Editing a nanobody against a group-specific protein from Bacillales

The target, a Bacillales group-specific protein or possibly one domain of it: MIPANIKVQIDEKALKQYIHEQLEQQIQHECLLVDVIKLAILLSMSQRFIEEEFLQDPRVRQFEVRKNKKRWYWYKETTEVIKQIIEDEWNK

The starting nanobody, numbered sequentially along its chain: EVQLVESGGGLVQAGGSLGLSCSASGLTSNYNIMGWYRQAPGKQREFVARINSGGYPYYADTVKGRFTISRDNAKNTVYLQMNSLKPEDTAVYYCSSLTSSGTFYWGQGTLVTVSS

The two are predicted to dock like this:
Amino acid sequence: MIPANIKVQIDEKALKQYIHEQLEQQIQHECLLVDVIKLAILLSMSQRFIEEEFLQDPRVRQFEVRKNKKRWYWYKETTEVIKQIIEDEWNK
Amino acid sequence: EVQLVESGGGLVQAGGSLGLSCSASGLTSNYNIMGWYRQAPGKQREFVARINSGGYPYYADTVKGRFTISRDNAKNTVYLQMNSLKPEDTAVYYCSSLTSSGTFYWGQGTLVTVSS
């Protein structure tokens, strides 16, 4: 086997930017919809608690998507409205 | 130590009204689901009403329109106003609190008897 004497020059700035862009695209793609289980994990709360605290609230329920007997929530809109509810109503 | 203490139970005639209250102490936060359950003799405990920390209520179908749940977060107290009472409403009424981690706490219960 003849050893390869080829040294690959890598532009570190371009590589970091490419990796950053790929990670941001994958995160955005993977977080379009969430189910109740994932939402409970994201909030560090039990499923029953989030169901009774947030998911019956009309401000949150407007982002619910139902298909067959499963409930989905638009990730960005649901997490933003829950955050706003917590900021406005918790710690008072 | 978490304590939930109910009051307001008693004997009332059918068609009458009664108000229950429940004071909570020892909770680590004010952000919990407060609620009421009831158990008639020989029956399983059943859901009556709950109210989230923001004041949004939810009712069992059997009491909707007759019962009203409310809460006063400053006093850590939940209320159940029961109107148009029926003999079928006779039960021990239990206050409950559901924490964000999923733990339920229960009161000792208060008896409501509705005579015909």

Every structure and binding effect described here is predicted by computation, not measured.

Step 1. The edits are Y58H+S101H. Binder Y58, in CDR2, grazes target Q56, and binder S101, in CDR3, grazes target S46. Predicted binding is reduced, and the starting design remains the incumbent. The variant has no reliable pose, which the loss of two such faint contacts does not explain.

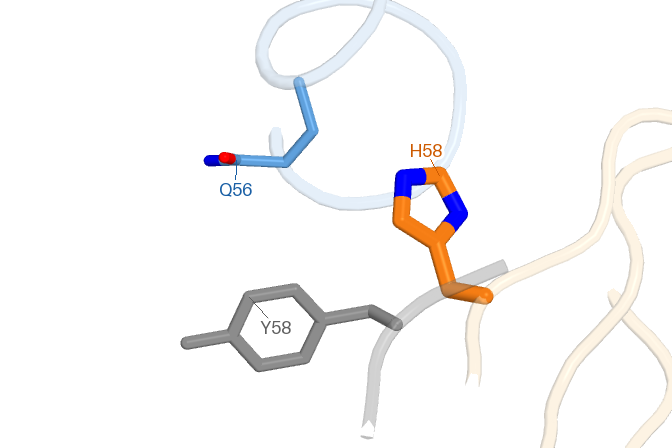
Y58H near target Q56, with the old side chain in gray, the new one in orange and target residues in blue. Only one of the repeated predictions is pictured each time, with dashes for its possible hydrogen bonds; the text counts only contacts that most of the models share.

Step 2. G54W changes a CDR2 glycine that only brushes target E89. The edit improves predicted binding and gives a new incumbent. The tryptophan packs against target E53, F54, I85 and E89. Its broad ring probably covers nonpolar surface that glycine, lacking a side chain, leaves exposed.

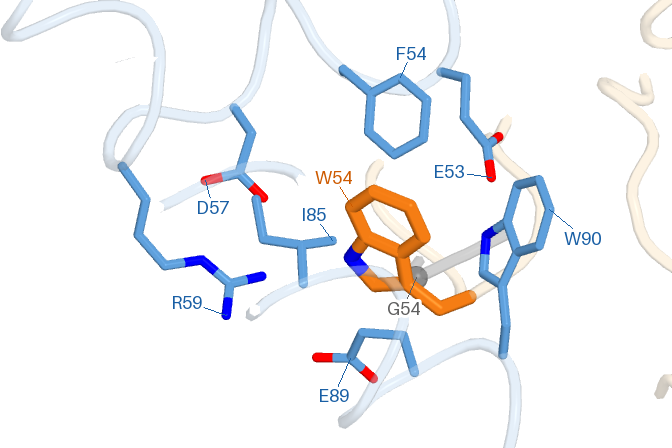
G54W among target E53, F54, I85 and E89.

Step 3. Next is S53H+T99I. Binder S53, in CDR2, hydrogen-bonds to target E53 through both backbone and side chain, while T99, in CDR3, lightly touches target F49. Predicted binding is greatly reduced, so the incumbent stays. No dependable pose emerges. Histidine may be too large to reproduce serine's bonds, although T99I could also contribute.

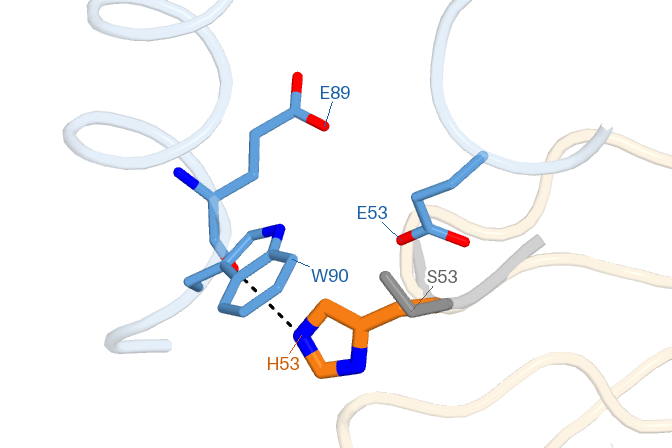
S53H beside target E53, E89 and W90.

Step 4. L98P replaces a CDR3 leucine that rests against target R48 and F49. The result is a large reduction in predicted binding, and the edit is dropped. The variant cannot be placed with confidence. Proline lacks leucine's reach and a backbone NH, so it may both remove packing and distort the base of the loop.

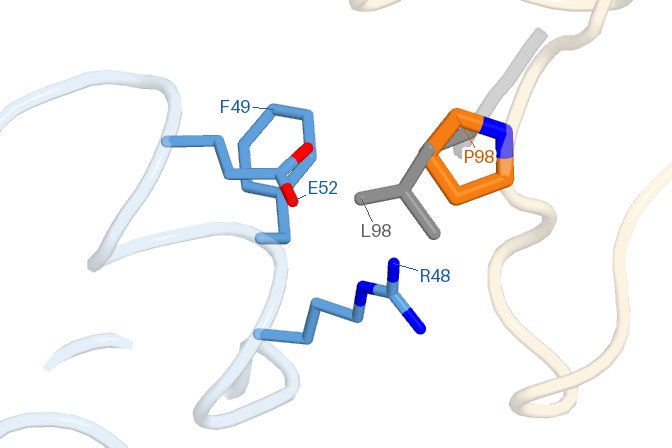
L98P overlaid on the earlier design's pose, with target R48, F49 and E52.

Step 5. In N32R+L98A, the CDR1 asparagine has only a marginal contact with target F49, and the leucine again lies against target R48 and F49. Predicted binding is sharply reduced, and neither edit is kept. The pose is uncertain. Alanine plausibly gives up needed packing, but the long, charged arginine may disturb things as well.

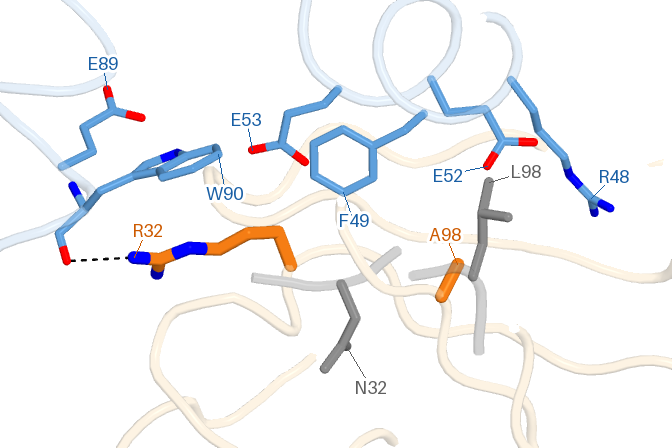
N32R+L98A near target R48, F49, E52 and E53.

Step 6. N52G+S100T alters two hydrogen-bonding residues. Binder N52, in CDR2, lies against target E53 and bonds to its backbone. Binder S100, in CDR3, makes a backbone-to-backbone bond with target S46 and contacts target F49. The incumbent holds, because predicted binding is much reduced. There is no trustworthy pose. Glycine cannot supply asparagine's side-chain contacts, a likely cost, though threonine's share is unknown.

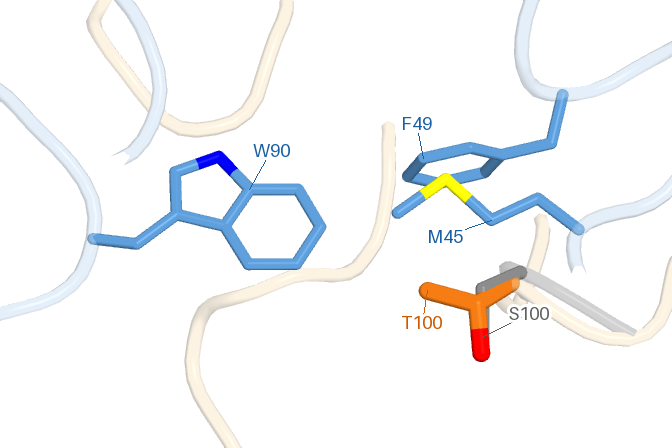
S100T beside target M45, F49 and W90.

Step 7. Consider I33Y+L98Q. Binder I33, in CDR1, nestles against target F49, E52 and E53, and L98 covers target R48 and F49. Predicted binding is strongly reduced, and the pair is discarded. The model finds no convincing pose. Tyrosine may crowd its site, or polar glutamine may suit the target's phenylalanine poorly.

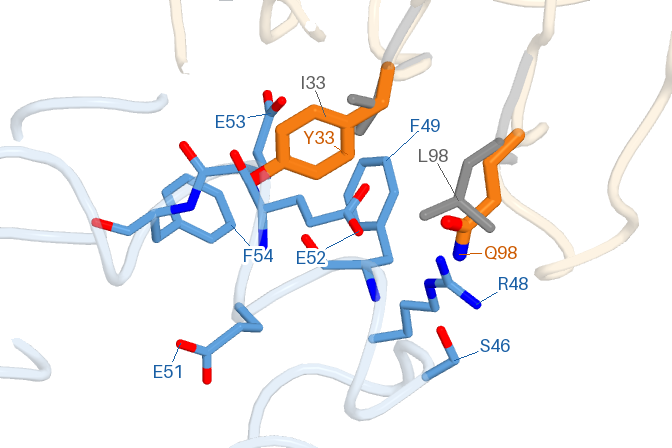
I33Y+L98Q overlaid on the earlier design's pose, with target R48, F49, E52 and E53.

Step 8. G102Q adds a side chain to a CDR3 glycine that skims target S46. This edit greatly reduces predicted binding and is not carried forward. The pose is unreliable, and so slight a contact cannot explain that. Perhaps the loop needs a backbone shape that glycine adopts most easily.

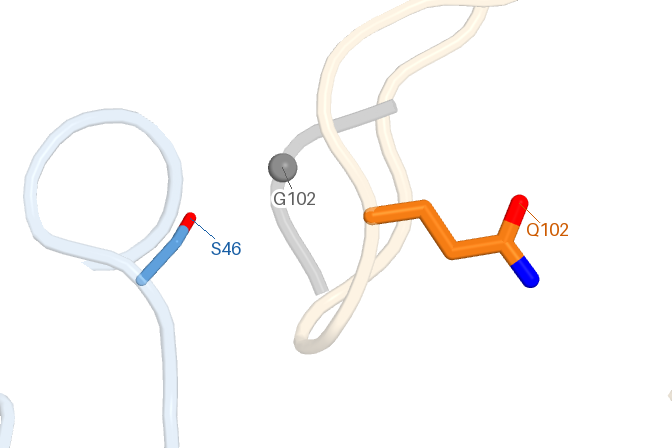
G102Q near target S46.

Step 9. W54G+T99L removes the tryptophan lying on target E53, F54, I85 and E89, and replaces the threonine at the edge of target F49. Predicted binding is reduced, leaving the incumbent in place. Binder G54 only grazes target E53 and E89, and L99 touches target F49 no more than threonine does. Given step 2, the missing ring is the likely cause.

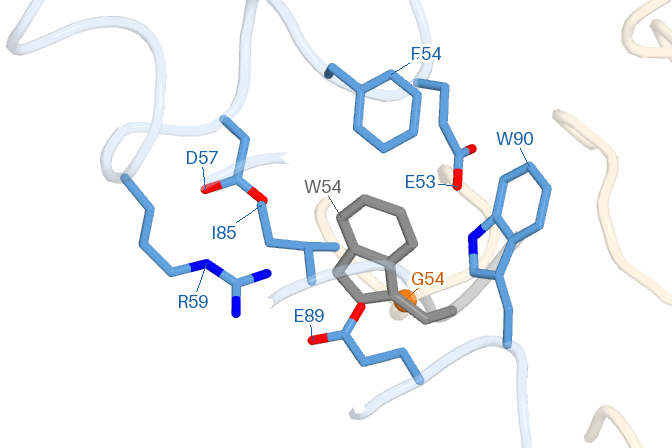
W54G among target E53, F54, I85 and E89.

Step 10. The edits are Y31N+S100P. Binder Y31, in CDR1, packs against target W90 and hydrogen-bonds to its backbone, while S100 bonds to the backbone of target S46 and contacts target F49. Predicted binding is improved, and both edits join the incumbent. N31 still meets target W90, without the hydrogen bond, and P100 keeps both of serine's contacts. The contacts alone do not explain the gain. Proline may stiffen CDR3 in a useful shape, but neither edit is tested alone.

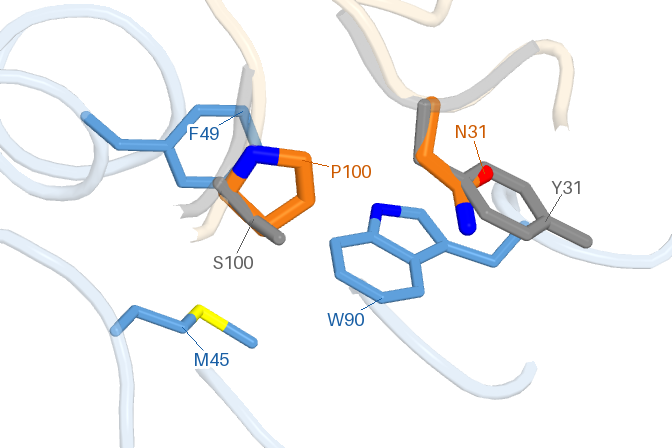
Y31N+S100P beside target M45, F49 and W90.

Step 11. I33V takes one carbon from the isoleucine set against target F49, E52 and E53. With it, predicted binding is improved, and the variant becomes the incumbent. Valine keeps all three neighbors. Elsewhere, binder W54 gains a hydrogen bond to target D57, and binder L98 reaches target E52. The smaller side chain may let the surfaces settle closer together.

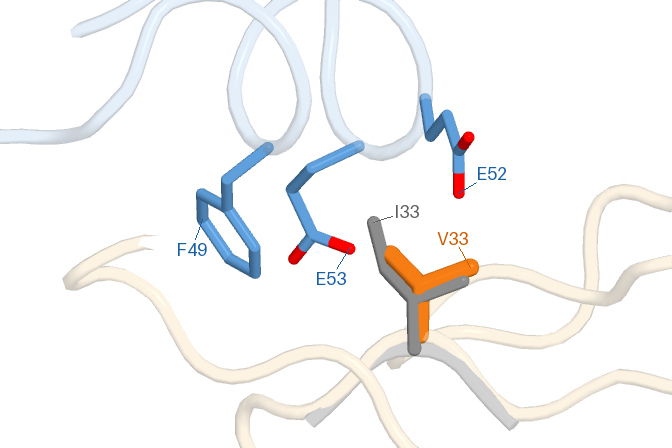
I33V against target F49, E52 and E53.

Step 12. V33F+Y58D changes that valine, still against target F49, E52 and E53, and the tyrosine that grazes target Q56. Predicted binding is heavily reduced, and the incumbent stands. No credible pose is found. Together with steps 7 and 11, this suggests that position 33 has little room for a ring. However, both aromatic variants carry a second edit, and aspartate may be unwelcome near this acidic surface.

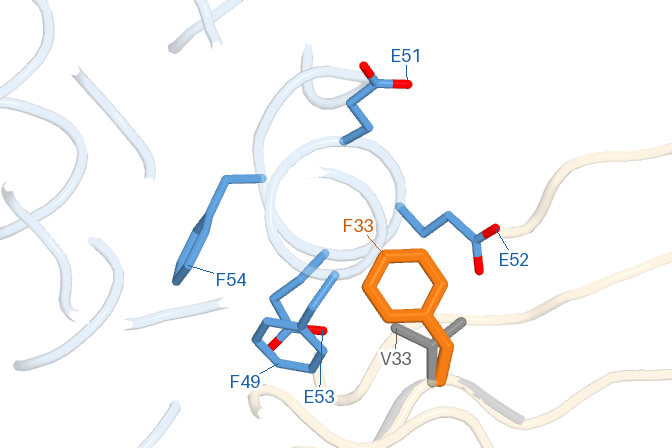
V33F overlaid on the earlier design's pose, with target F49, E52 and E53.

Step 13. In W54G+P100I, the tryptophan being replaced contacts target E53, F54, D57, I85 and E89, with a hydrogen bond to D57. The proline touches target F49 and bonds to the backbone of target S46. A large reduction in predicted binding follows, and both edits are dropped. Binder I100 keeps the backbone bond and packs against target M45, F49 and W90, but G54 only brushes target E53 and E89. The added contacts apparently cannot repay the lost ring, and losing proline's rigidity may cost something too.

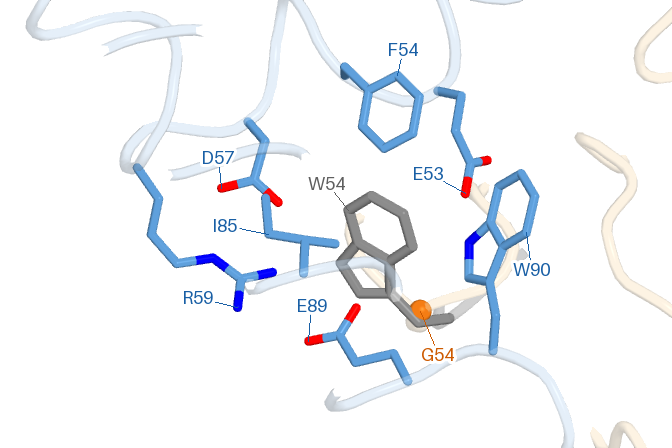
W54G with target E53, F54, D57, I85 and E89.

Step 14. Next comes Y56M+F104E. Binder Y56, in CDR2, lies on target Q56 and P58, and F104, in CDR3, lies on target R48. Predicted binding is improved, making this the incumbent. M56 contacts target Q56 and D57, and E104 forms a salt bridge with target R48. The two contacts gained in step 11 disappear. Pairing opposite charges is a plausible source of the improvement, though methionine may share the credit.

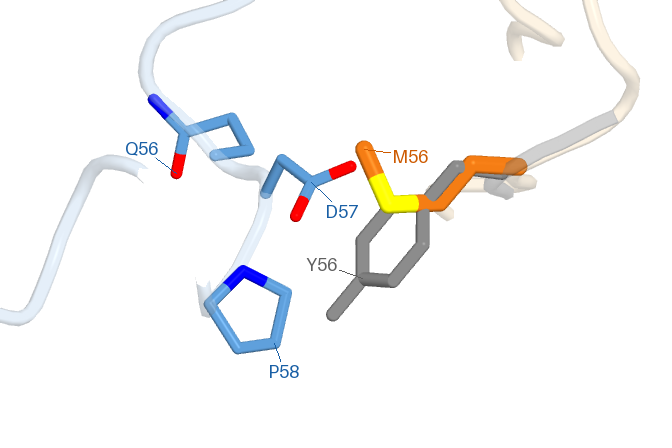
Y56M beside target Q56, D57 and P58.

Step 15. R50S shortens a CDR2 arginine that packs against target E52, its salt-bridge partner in the starting design. Predicted binding is greatly reduced, so arginine stays. The variant lacks a dependable pose. Serine probably offers too little reach, and it has no positive charge to complement the glutamate.

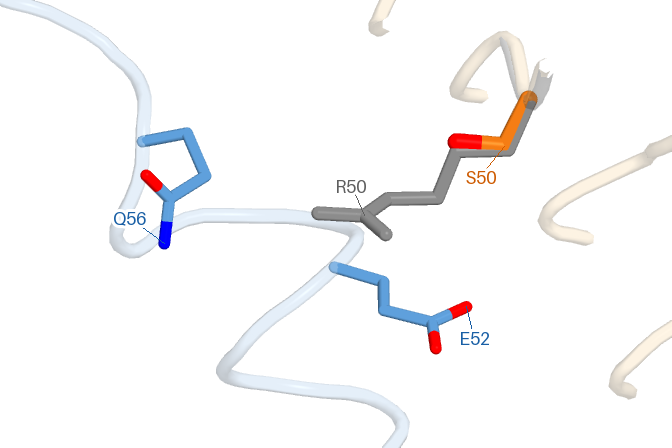
R50S overlaid on the earlier design's pose, with target E52 and Q56.

Step 16. N31F+L98M replaces the asparagine against target W90 and the leucine against target R48 and F49. The pair reduces predicted binding and is not adopted. Binder F31 spreads over target M45, F49, E53 and W90, and M98 adds target E52 to leucine's contacts. Meanwhile, binder S53 loses a hydrogen bond to target W90. The phenyl ring may disturb that polar contact, or flexible methionine may fit less well. More contacts need not mean a better design.

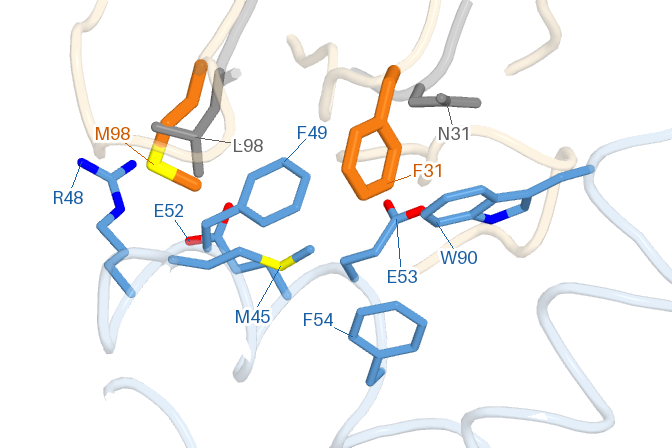
N31F+L98M among target M45, R48, F49, E52, E53 and W90.

The best design is the incumbent from step 14, carrying Y31N+I33V+G54W+Y56M+S100P+F104E. Its predicted binding is greatly improved over the start, and its interface is modelled with confidence.

Its sequence is: EVQLVESGGGLVQAGGSLGLSCSASGLTSNNNVMGWYRQAPGKQREFVARINSWGMPYYADTVKGRFTISRDNAKNTVYLQMNSLKPEDTAVYYCSSLTPSGTEYWGQGTLVTVSS

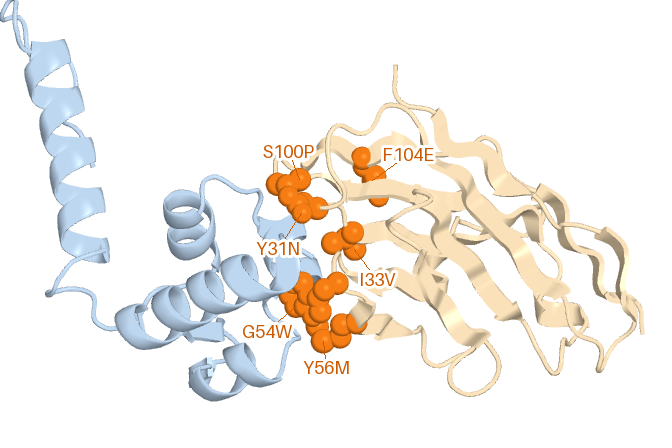
The final complex, with the target in pale blue, the binder in pale orange and the side chains that differ from the start as orange spheres.

The predictions favor a binder that covers the target's helical stretch from R48 to F54 and reaches I85, E89 and W90. Single edits give the firmest guidance on the binder: a large aromatic at 54 for the patch around target F54 and I85, compact valine at 33 against target F49, arginine at 50 facing target E52, glycine at 102, and leucine rather than proline at 98.

Paired edits give more tentative support to binder N52 and S53 as small polar partners for target E53, and to N31 beside target W90. The same goes for binder P100 at target S46 and F49, M56 at target Q56 and D57, and acidic E104 opposite target R48. That arginine also hydrogen-bonds to the binder's framework Y37, which is never varied.

The predictions argue against stripping the side chains at binder positions 50 and 54 or putting glutamine at 102. Less certainly, they disfavor rings at 33, bulk at 53, glycine at 52 and the other replacements tried at 98.